Client: A cysteine sits on one of the strands of this site, with leucines and basic residues around it. The target is a DUF5655 domain-containing protein from Fournierella: MPRKEAGTMNGDALCFFDGKPEELALYEALEARIFSEIENVRLKVSKSQISFYSRRLFACVSFLRARRKAELPAHYIVLTLGLDRPLDTPRAAVVTEPYPNRWTHHFVLSRKEEIDDELMGWVKQAAVFAAVK

The binder is a nanobody, numbered sequentially along its chain, which starts as: QVQLQESGGGLVQAGGSLRLSCAASGTTLSDSEFGWYRQAPGKEREFVATIEFEEFTYYADSVKGRFTISRDNAKNTVYLQMNSLKPEDTAVYYCAVTLLREGGTRYWGQGTQVTVSS

Co-folded model of the target and the binder:
């Protein structure tokens, strides 16, 4: 899967979201905010995720089942972020600590309004955290 | 219901290699985070490697460059390839799975002994 710069991955994204127009609309809104607000962003589309890099991998988007099926919206994407602390927010569907001082957060997004300044603040923190590793 | 079975441990000379396997049942790898941890006698269990999805792999500094975590979704199995083994790698190695749809509940295997002779 080739790595792409801002605004150049439409064909790969279309394949990733084939048959998923609502999820694509969510993703496009999120992608636009990430490229607008994080410097030197590149992305890579793979089989199960879209990965965002600055110097290092800081976020990914997937269809991960981060809740039980009955608790998931009909149409969603999951934003996954690594941070140096666990967030105290109900917006994170699940938070794990795979090793000390790394807290992986999975956010289930189903409405464009959820891609807000608070979420983007966490994305920016994840980009900073990834850069110092 | 979730069960993990490690295998592939044993006695090996320093500089040698081993490949550990962790077979999972009661879950699928695509919905889970996996990791390898180890515990030497008299020490706390410590992180070795994790794999989140296809590309989020992380390693303890002590094993970086020598160990590789990987997964085979068709076999529902996670692996730890351990190269250039050192006596300080001697420990019981555990795999763990974190079920994200259960709020991050972690399940542990029984462990497999790795002994590296000098």
């Amino acid at each position: 899967m080739p790595r792409k710069e801002a605004g150049t991955m439409n064909g790969d994204a279309l394949c990733f979201f084939d048959g998923k127009p609502e999820e694509l609309a969510l993703y496009e809104a999120l992608e636009a905010r990430i490229f607008s607000e994080i410097e030197n962003v590149r992305l890579k589309v793979s089989k199960s995720q879209i990965s965002f890099y600055s110097r290092r991998l800081f976020a990914c988007v997937s269809f991960l089942r981060a809740r039980r099926k009955a608790e998931l919206p009909a149409h969603y994407i999951v934003l996954t972020l690594g941070l140096d602390r666990p967030l105290d927010t109900p917006r994170a569907a699940v938070v794990t600590e795979p090793y000390p001082n790394r807290w992986t957060h999975h956010f289930v997004l189903s409405r464009k309004e959820e891609i807000d300044d608070e979420l983007m603040g966490w994305v920016k923190q994840a980009a900073v955290f990834a850069a110092v590793k | 219901q979730v069960q993990l079975q490690e295998s592939g441990g044993g006695l090996v000379q320093a500089g040698g290699s081993l490949r550990l396997s962790c077979a999972a049942s009661g879950t699928t790898l695509s919905d889970s985070e996996f990791g390898w941890y180890r515990q030497a006698p008299g020490k706390e269990r410590e992180f070795v490697a994790t794999i989140e999805f296809e590309e989020f792999t992380y390693y303890a500094d002590s094993v970086k460059g020598r160990f590789t975590i990987s997964r085979d979704n068709a076999k529902n199995t996670v692996y730890l390839q351990m190269n250039s083994l050192k006596p300080e790698d001697t420990a019981v190695y555990y795999c763990a799975v974190t079920l994200l749809r259960e709020g991050g509940t972690r399940y542990w295997g029984q462990g497999t002994q790795v002994t590296v002779s000098s």

Consultant: However plausible they look, all the structures and binding effects here are computed, not measured. Mutations are always in the binder, and the partners I name are the target's.

Client: Leu100 in CDR3 rests against Leu64 and His106. Is Leu100Val predicted to bind more strongly than the starting design?

Consultant: No, predicted binding about matches it, so the start remains the running best. Valine keeps both partners and adds Ala66 and Val94, while the binder's Phe53 loses Cys60. A smaller hydrophobe seems to serve equally well.

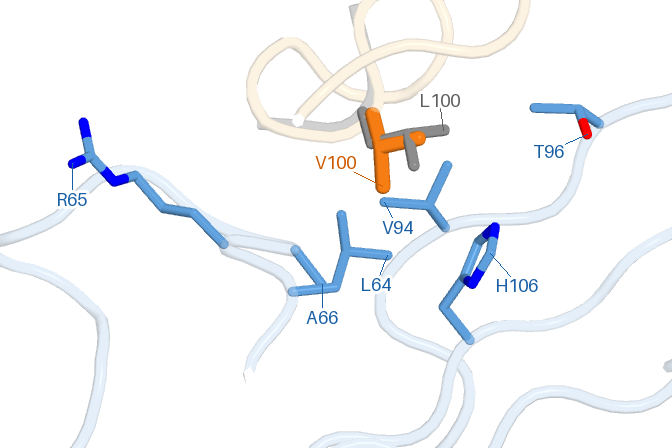
Leu100Val near the target's Leu64, Val94 and His106, with the old side chain gray, the new one orange and target residues blue. Only one of the repeated predictions is pictured each time, with dashes for its possible hydrogen bonds; a bond that most other predictions lack is treated as absent in the text.

Client: In CDR2, Phe53 lies against Gln49, Cys60, Leu64, Thr80 and His106, while Tyr58 touches Tyr99 and hydrogen-bonds to Arg102. Do Phe53Asn and Tyr58Asp leave predicted binding intact?

Consultant: No, they impair it severely, and the mutant cannot be placed reliably. Small polar groups probably cannot cover what the rings did, though either mutation could be responsible.

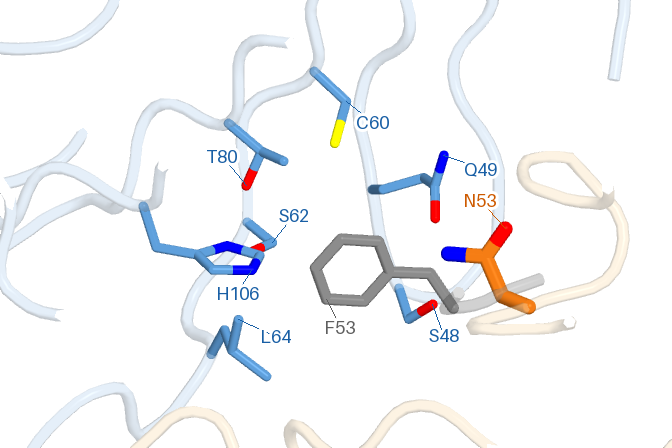
Phe53Asn laid onto the earlier pose, near Cys60, Leu64 and Thr80.

Client: Glu54 in CDR2 hydrogen-bonds to Ser46, Ser48 and, through its backbone, Gln49. Gly104 in CDR3 grazes Val94 and Thr96. Do Glu54Arg and Gly104Asn make a less effective binder in the model?

Consultant: Yes, far less effective, with no trustworthy pose. Arginine may be unwelcome near Lys47, or asparagine may crowd the space that glycine left.

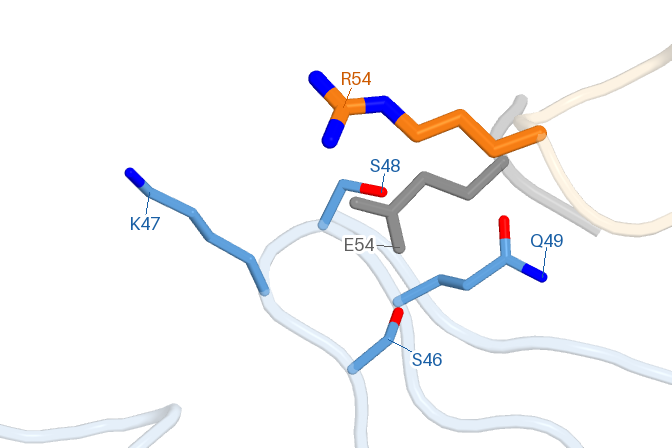
Glu54Arg beside Ser46, Lys47, Ser48 and Gln49.

Client: Glu54Phe replaces that same serine-binding glutamate, and Gly103Glu changes a CDR3 residue that skims Val94. Is this mutant expected to be less sticky?

Consultant: No, about equally sticky, but in a different pose. Phe54 meets Leu57, Ala59, Cys60, Thr80 and Leu81, and Glu103 forms a salt bridge with Arg42. These may offset the lost hydrogen bonds. The running best stands.

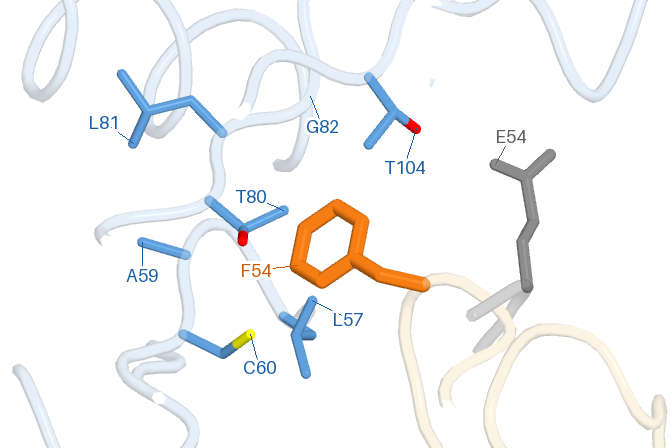
Glu54Phe near Leu57, Cys60 and Thr80, with the old binder laid onto the new pose.

Client: Arg101 in CDR3 brushes the loop from Arg65 to Arg68. Does Arg101Asp raise, lower or preserve predicted binding?

Consultant: It preserves it. An acid might suit those arginines, but aspartate also stays at their fringe, probably too loosely engaged to matter.

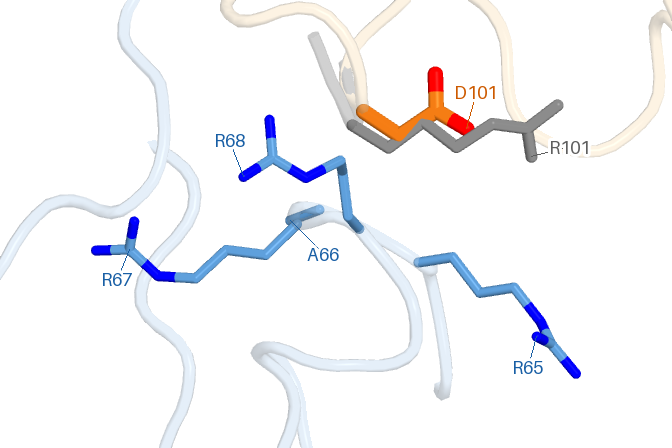
Arg101Asp beside Arg65, Arg67 and Arg68.

Client: Glu33 in CDR1 hydrogen-bonds to Thr96 and His106, and Phe56 in CDR2 touches Leu57. With Glu33Val and Phe56Trp, is binding predicted to be tighter?

Consultant: No, essentially unchanged. Val33 makes no lasting contact, whereas Trp56 spreads over Leu57, Phe58, Ala59, Cys60, Thr80, Leu81 and Arg102. A loss and a gain may be cancelling.

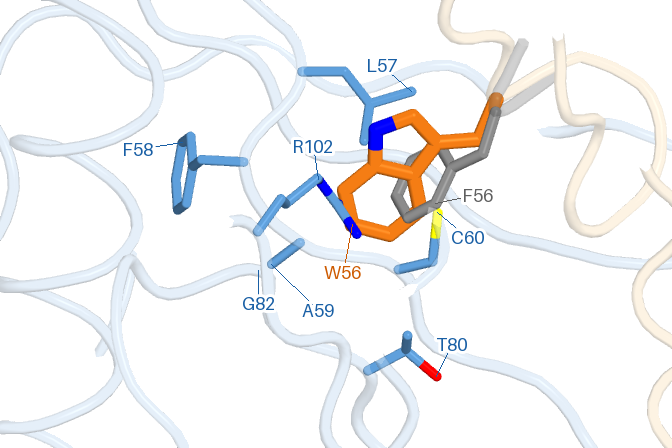
Phe56Trp among Leu57, Phe58, Cys60 and Thr80.

Client: Glu33Ala removes those same bonds to Thr96 and His106. Glu55Ser changes a CDR2 residue that pairs with Lys44 and hydrogen-bonds to Ser51 and Tyr53. Do they bring stronger predicted binding?

Consultant: No, it weakens. Ala33 has no stable partner, and Ser55 bonds to Gln49 and Ser51 but loses Lys44. The binder's Glu52 also loses its salt bridge to Arg102. Both replacements may simply be too short.

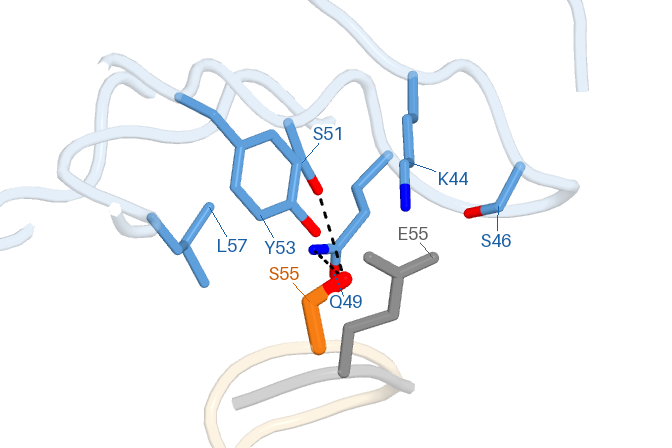
Glu55Ser near Lys44, Gln49 and Ser51.

Client: Arg101Ser alters the residue skirting the arginine loop, and Thr105Met a CDR3 residue with no regular partner. Is modelled binding left intact?

Consultant: Yes, essentially untouched. Ser101 only brushes the loop and Met105 finds no partner, so both positions look peripheral.

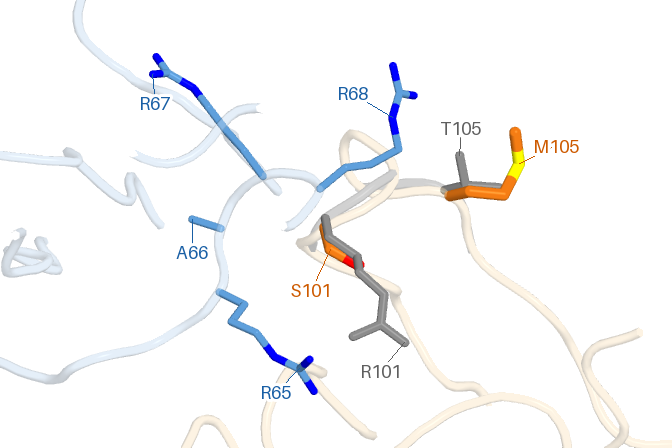
Arg101Ser and Thr105Met, with the target's Arg65 through Arg68.

Client: Phe56 in the running best still touches just Leu57. Does Phe56Trp alone make the binder less effective in the model?

Consultant: No, far more effective, and it becomes the running best. The larger indole again covers Leu57 through Cys60, Thr80, Leu81 and Arg102, probably burying much more nonpolar surface, although the binder's Phe53 loses His106. This implies that Glu33Val masked the gain earlier.

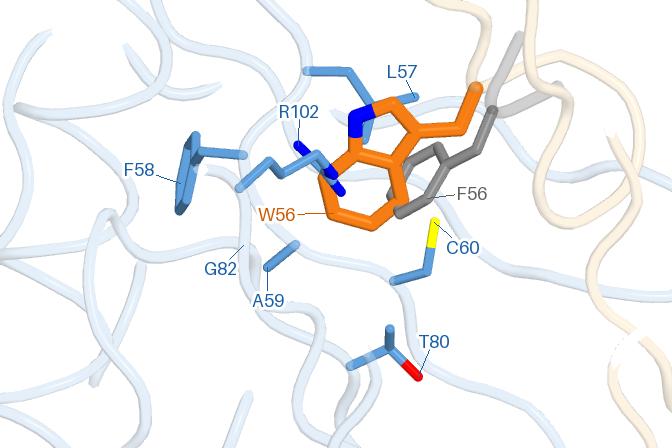
Phe56Trp against Leu57, Ala59, Cys60 and Thr80.

Client: Ser30 in CDR1 just grazes Leu64. With Ser30Asp, is the binder predicted to become less sticky?

Consultant: No, about equally sticky. Aspartate is just as marginal there, so its charge seems to find no use.

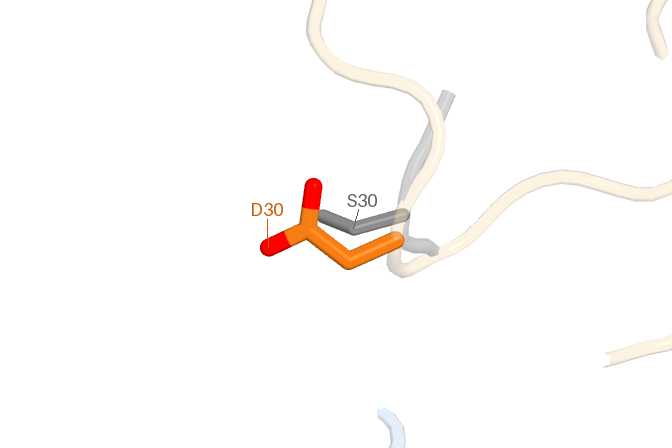
Ser30Asp, with no target residue close enough to draw.

Client: Phe53 now contacts Gln49, Cys60, Ser62, Leu64 and Thr80, and Thr98 in CDR3 skims Thr96. Do Phe53Trp and Thr98Leu raise, lower or preserve predicted binding?

Consultant: They lower it sharply. Trp53 gains His106 but loses Cys60 and Ser62, Leu98 presses against Thr96, and the binder's Asp31 leaves Leu64 and Arg65. The extra bulk of either could be prying the surfaces apart.

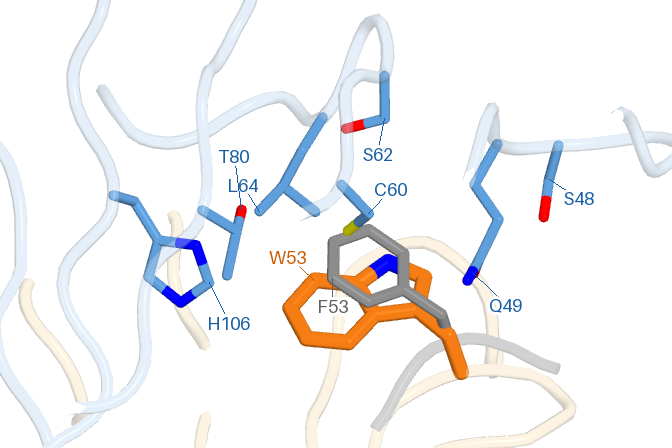
Phe53Trp near Cys60, Ser62, Leu64 and His106.

Client: Back at Ser30, on the edge of Leu64, is Ser30Tyr expected to bind more tightly?

Consultant: No, expected binding is essentially unchanged. Tyr30 reaches Ser48 and makes a backbone hydrogen bond with Arg65, but the binder's Asp31 loses Leu64, perhaps an even trade.

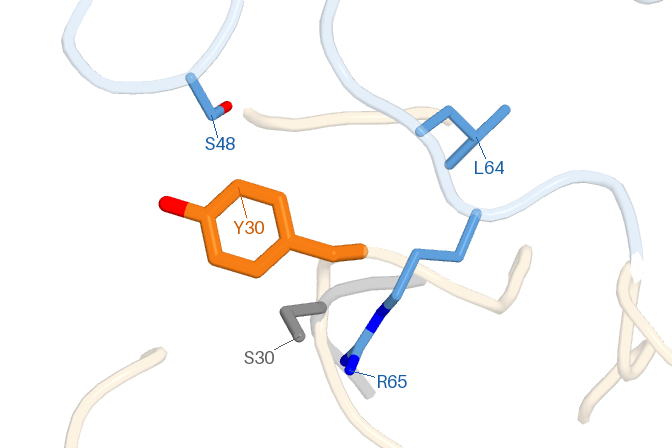
Ser30Tyr with Ser48, Leu64 and Arg65.

Client: Leu100 currently nestles against Leu64, Val94 and His106. Does Leu100Asn strengthen predicted binding?

Consultant: No, it matches the running best. Asparagine keeps those partners and hydrogen-bonds to His106, while the binder's Glu33 loses Thr96. Apparently this position need not be hydrophobic.

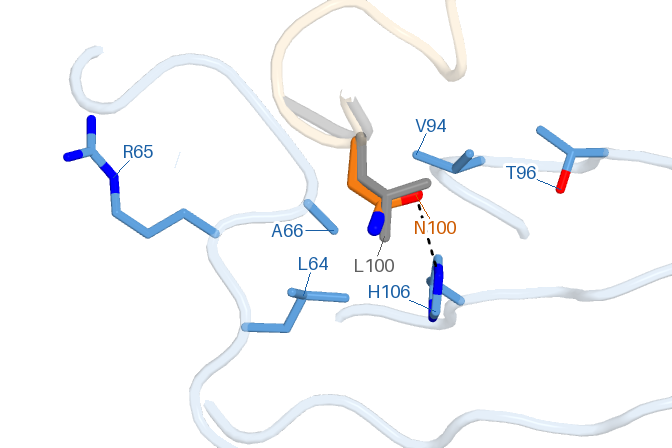
Leu100Asn beside Leu64, Val94 and His106.

Client: Asp31 in CDR1 lies against Leu64 and Arg65. Does Asp31Glu, with Leu100Arg at that Leu64, Val94 and His106 patch, leave modelled binding intact?

Consultant: No, it impairs it. Glu31 makes only glancing contact, while Arg100 keeps leucine's partners. The longer acid may fit poorly, or the added positive charge may be unwelcome near Arg65.

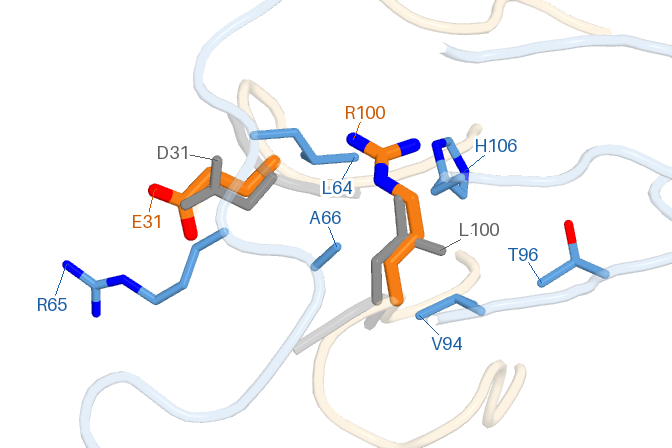
Leu100Arg and Asp31Glu near Leu64, Arg65 and His106.

Client: Tyr58 touches Tyr99 and Lys133 and hydrogen-bonds to Arg102. Does Tyr58His, with Ser30Asp at the rim by Leu64, make a less effective binder in the model?

Consultant: No, a more effective one, and both mutations enter the running best. His58 keeps Tyr99 and the Arg102 bond but drops Lys133, Asp30 has no lasting partner, and the binder's Glu54 gains hydrogen bonds to Ser48. Since Ser30Asp alone was neutral, histidine probably supplies the gain, though its contacts don't show why.

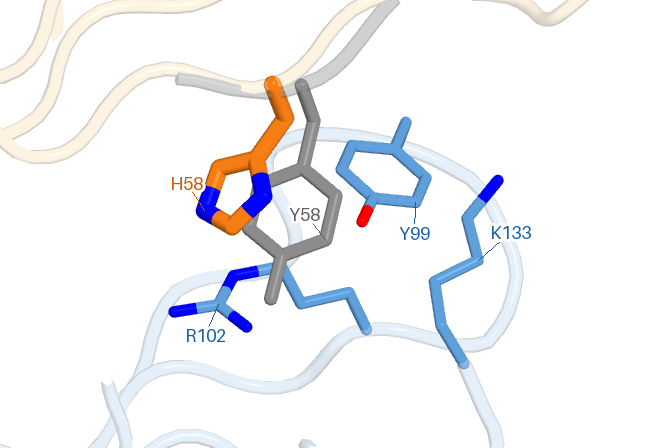
Tyr58His with Tyr99, Arg102 and Lys133.

Client: Glu33 bonds to Thr96 and His106, and Leu100 touches Leu64 and His106. With Glu33Arg and Leu100Gln, is the binder predicted to be less sticky?

Consultant: Yes, much less sticky. Arg33 keeps Thr96 and meets Pro98 but loses His106, to which Gln100 now hydrogen-bonds. The binder's Asp31 loses its salt bridge with Arg65. Reversing a charge against this basic target is a plausible cause, but it isn't isolated.

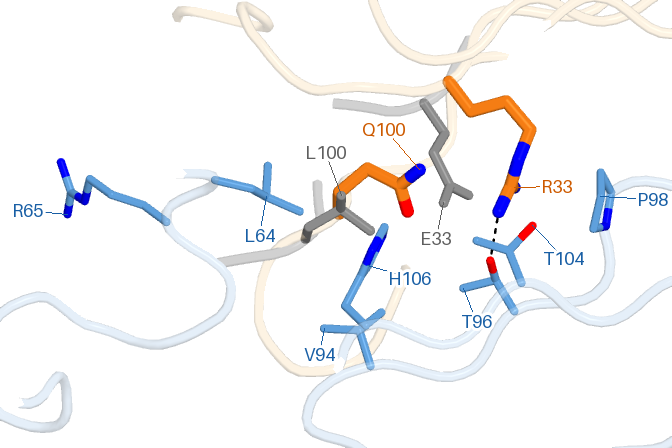
Leu100Gln and Glu33Arg near Thr96, Pro98 and His106.

Client: In CDR2, Glu52 forms a salt bridge with Arg102 and a hydrogen bond with Thr104, and Glu55 pairs with Lys44. Do Glu52Leu and Glu55Tyr raise, lower or preserve predicted binding?

Consultant: They raise it, and both join the running best. Leu52 settles against His106, while Tyr55 lies along Lys44, Gln49 and Leu57 and hydrogen-bonds to Ser51. Broader packing may outweigh salt bridges that must compete with water, though the credit can't be divided.

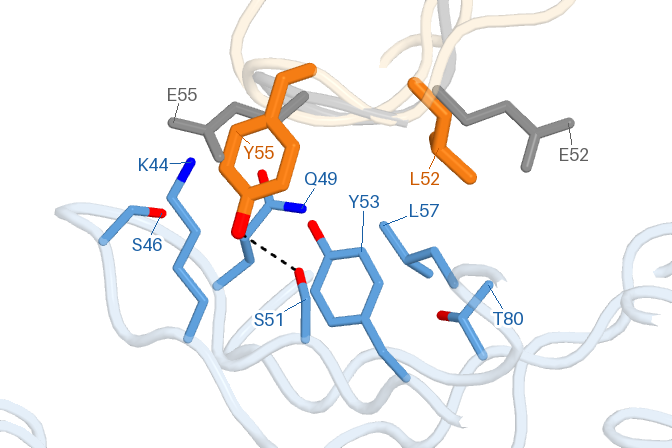
Glu55Tyr and Glu52Leu, with Lys44, Gln49, Ser51 and Leu57.

Client: Trp56 covers Leu57 through Cys60, Thr80 and Leu81, and Leu100 touches Leu64 and His106. Are Trp56Thr and Leu100Ile predicted to give tighter binding?

Consultant: No, far weaker. Thr56 has no steady hold on the target, Ile100 adds Ala66 and Val94, and the binder's Asp31 loses its bonds to Arg65. Losing the indole is the likelier cause, given that the similar Leu100Val was tolerated.

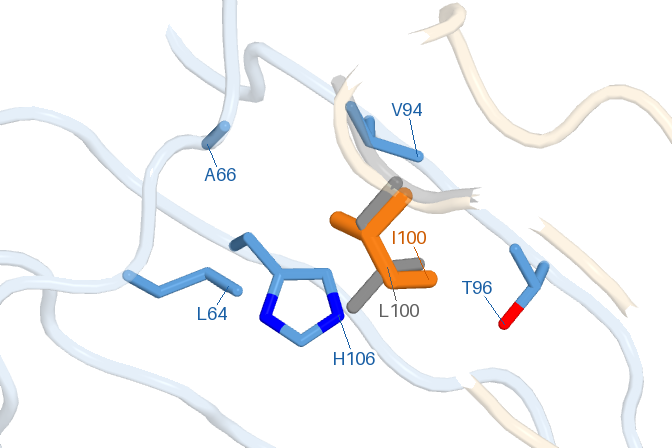
Leu100Ile among Leu64, Ala66, Val94 and His106.

Client: Which design is best overall?

Consultant: The one carrying Ser30Asp, Glu52Leu, Glu55Tyr, Phe56Trp and Tyr58His. It is predicted to bind far better than the start, with a confidently modelled interface: QVQLQESGGGLVQAGGSLRLSCAASGTTLDDSEFGWYRQAPGKEREFVATILFEYWTHYADSVKGRFTISRDNAKNTVYLQMNSLKPEDTAVYYCAVTLLREGGTRYWGQGTQVTVSS

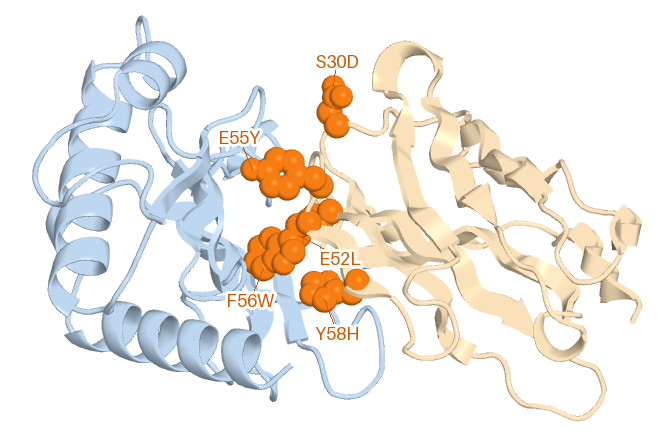
The final complex, with the target pale blue, the binder pale orange and side chains that differ from the start as orange spheres.

Client: So what does this target want from a binder?

Consultant: The predictions favor an aromatic CDR2 spread over the strands around the target's Cys60 and Thr80. Tryptophan at binder position 56 is the clearest gain, alongside phenylalanine at 53. They also favor leucine at 52 paired with tyrosine at 55, and histidine at 58 against the target's Tyr99 and Arg102.

Around that core, the favored design keeps acids: Asp31 for the target's Arg65, Glu33 for its Thr96 and Glu54 for its Ser46 loop. The binder's framework residues Tyr37 and Phe47 hold the target's Pro98 and Tyr99. Binder positions 30, 101 and 105 look permissive, and 100 accepts leucine, valine or asparagine.

The predictions argue against shrinking 56, replacing Phe53 with asparagine or tryptophan, removing the acid at 33, and putting arginine at 33, 54 or 100. Those warnings come from paired mutations, so they are less certain than the preference for Trp56.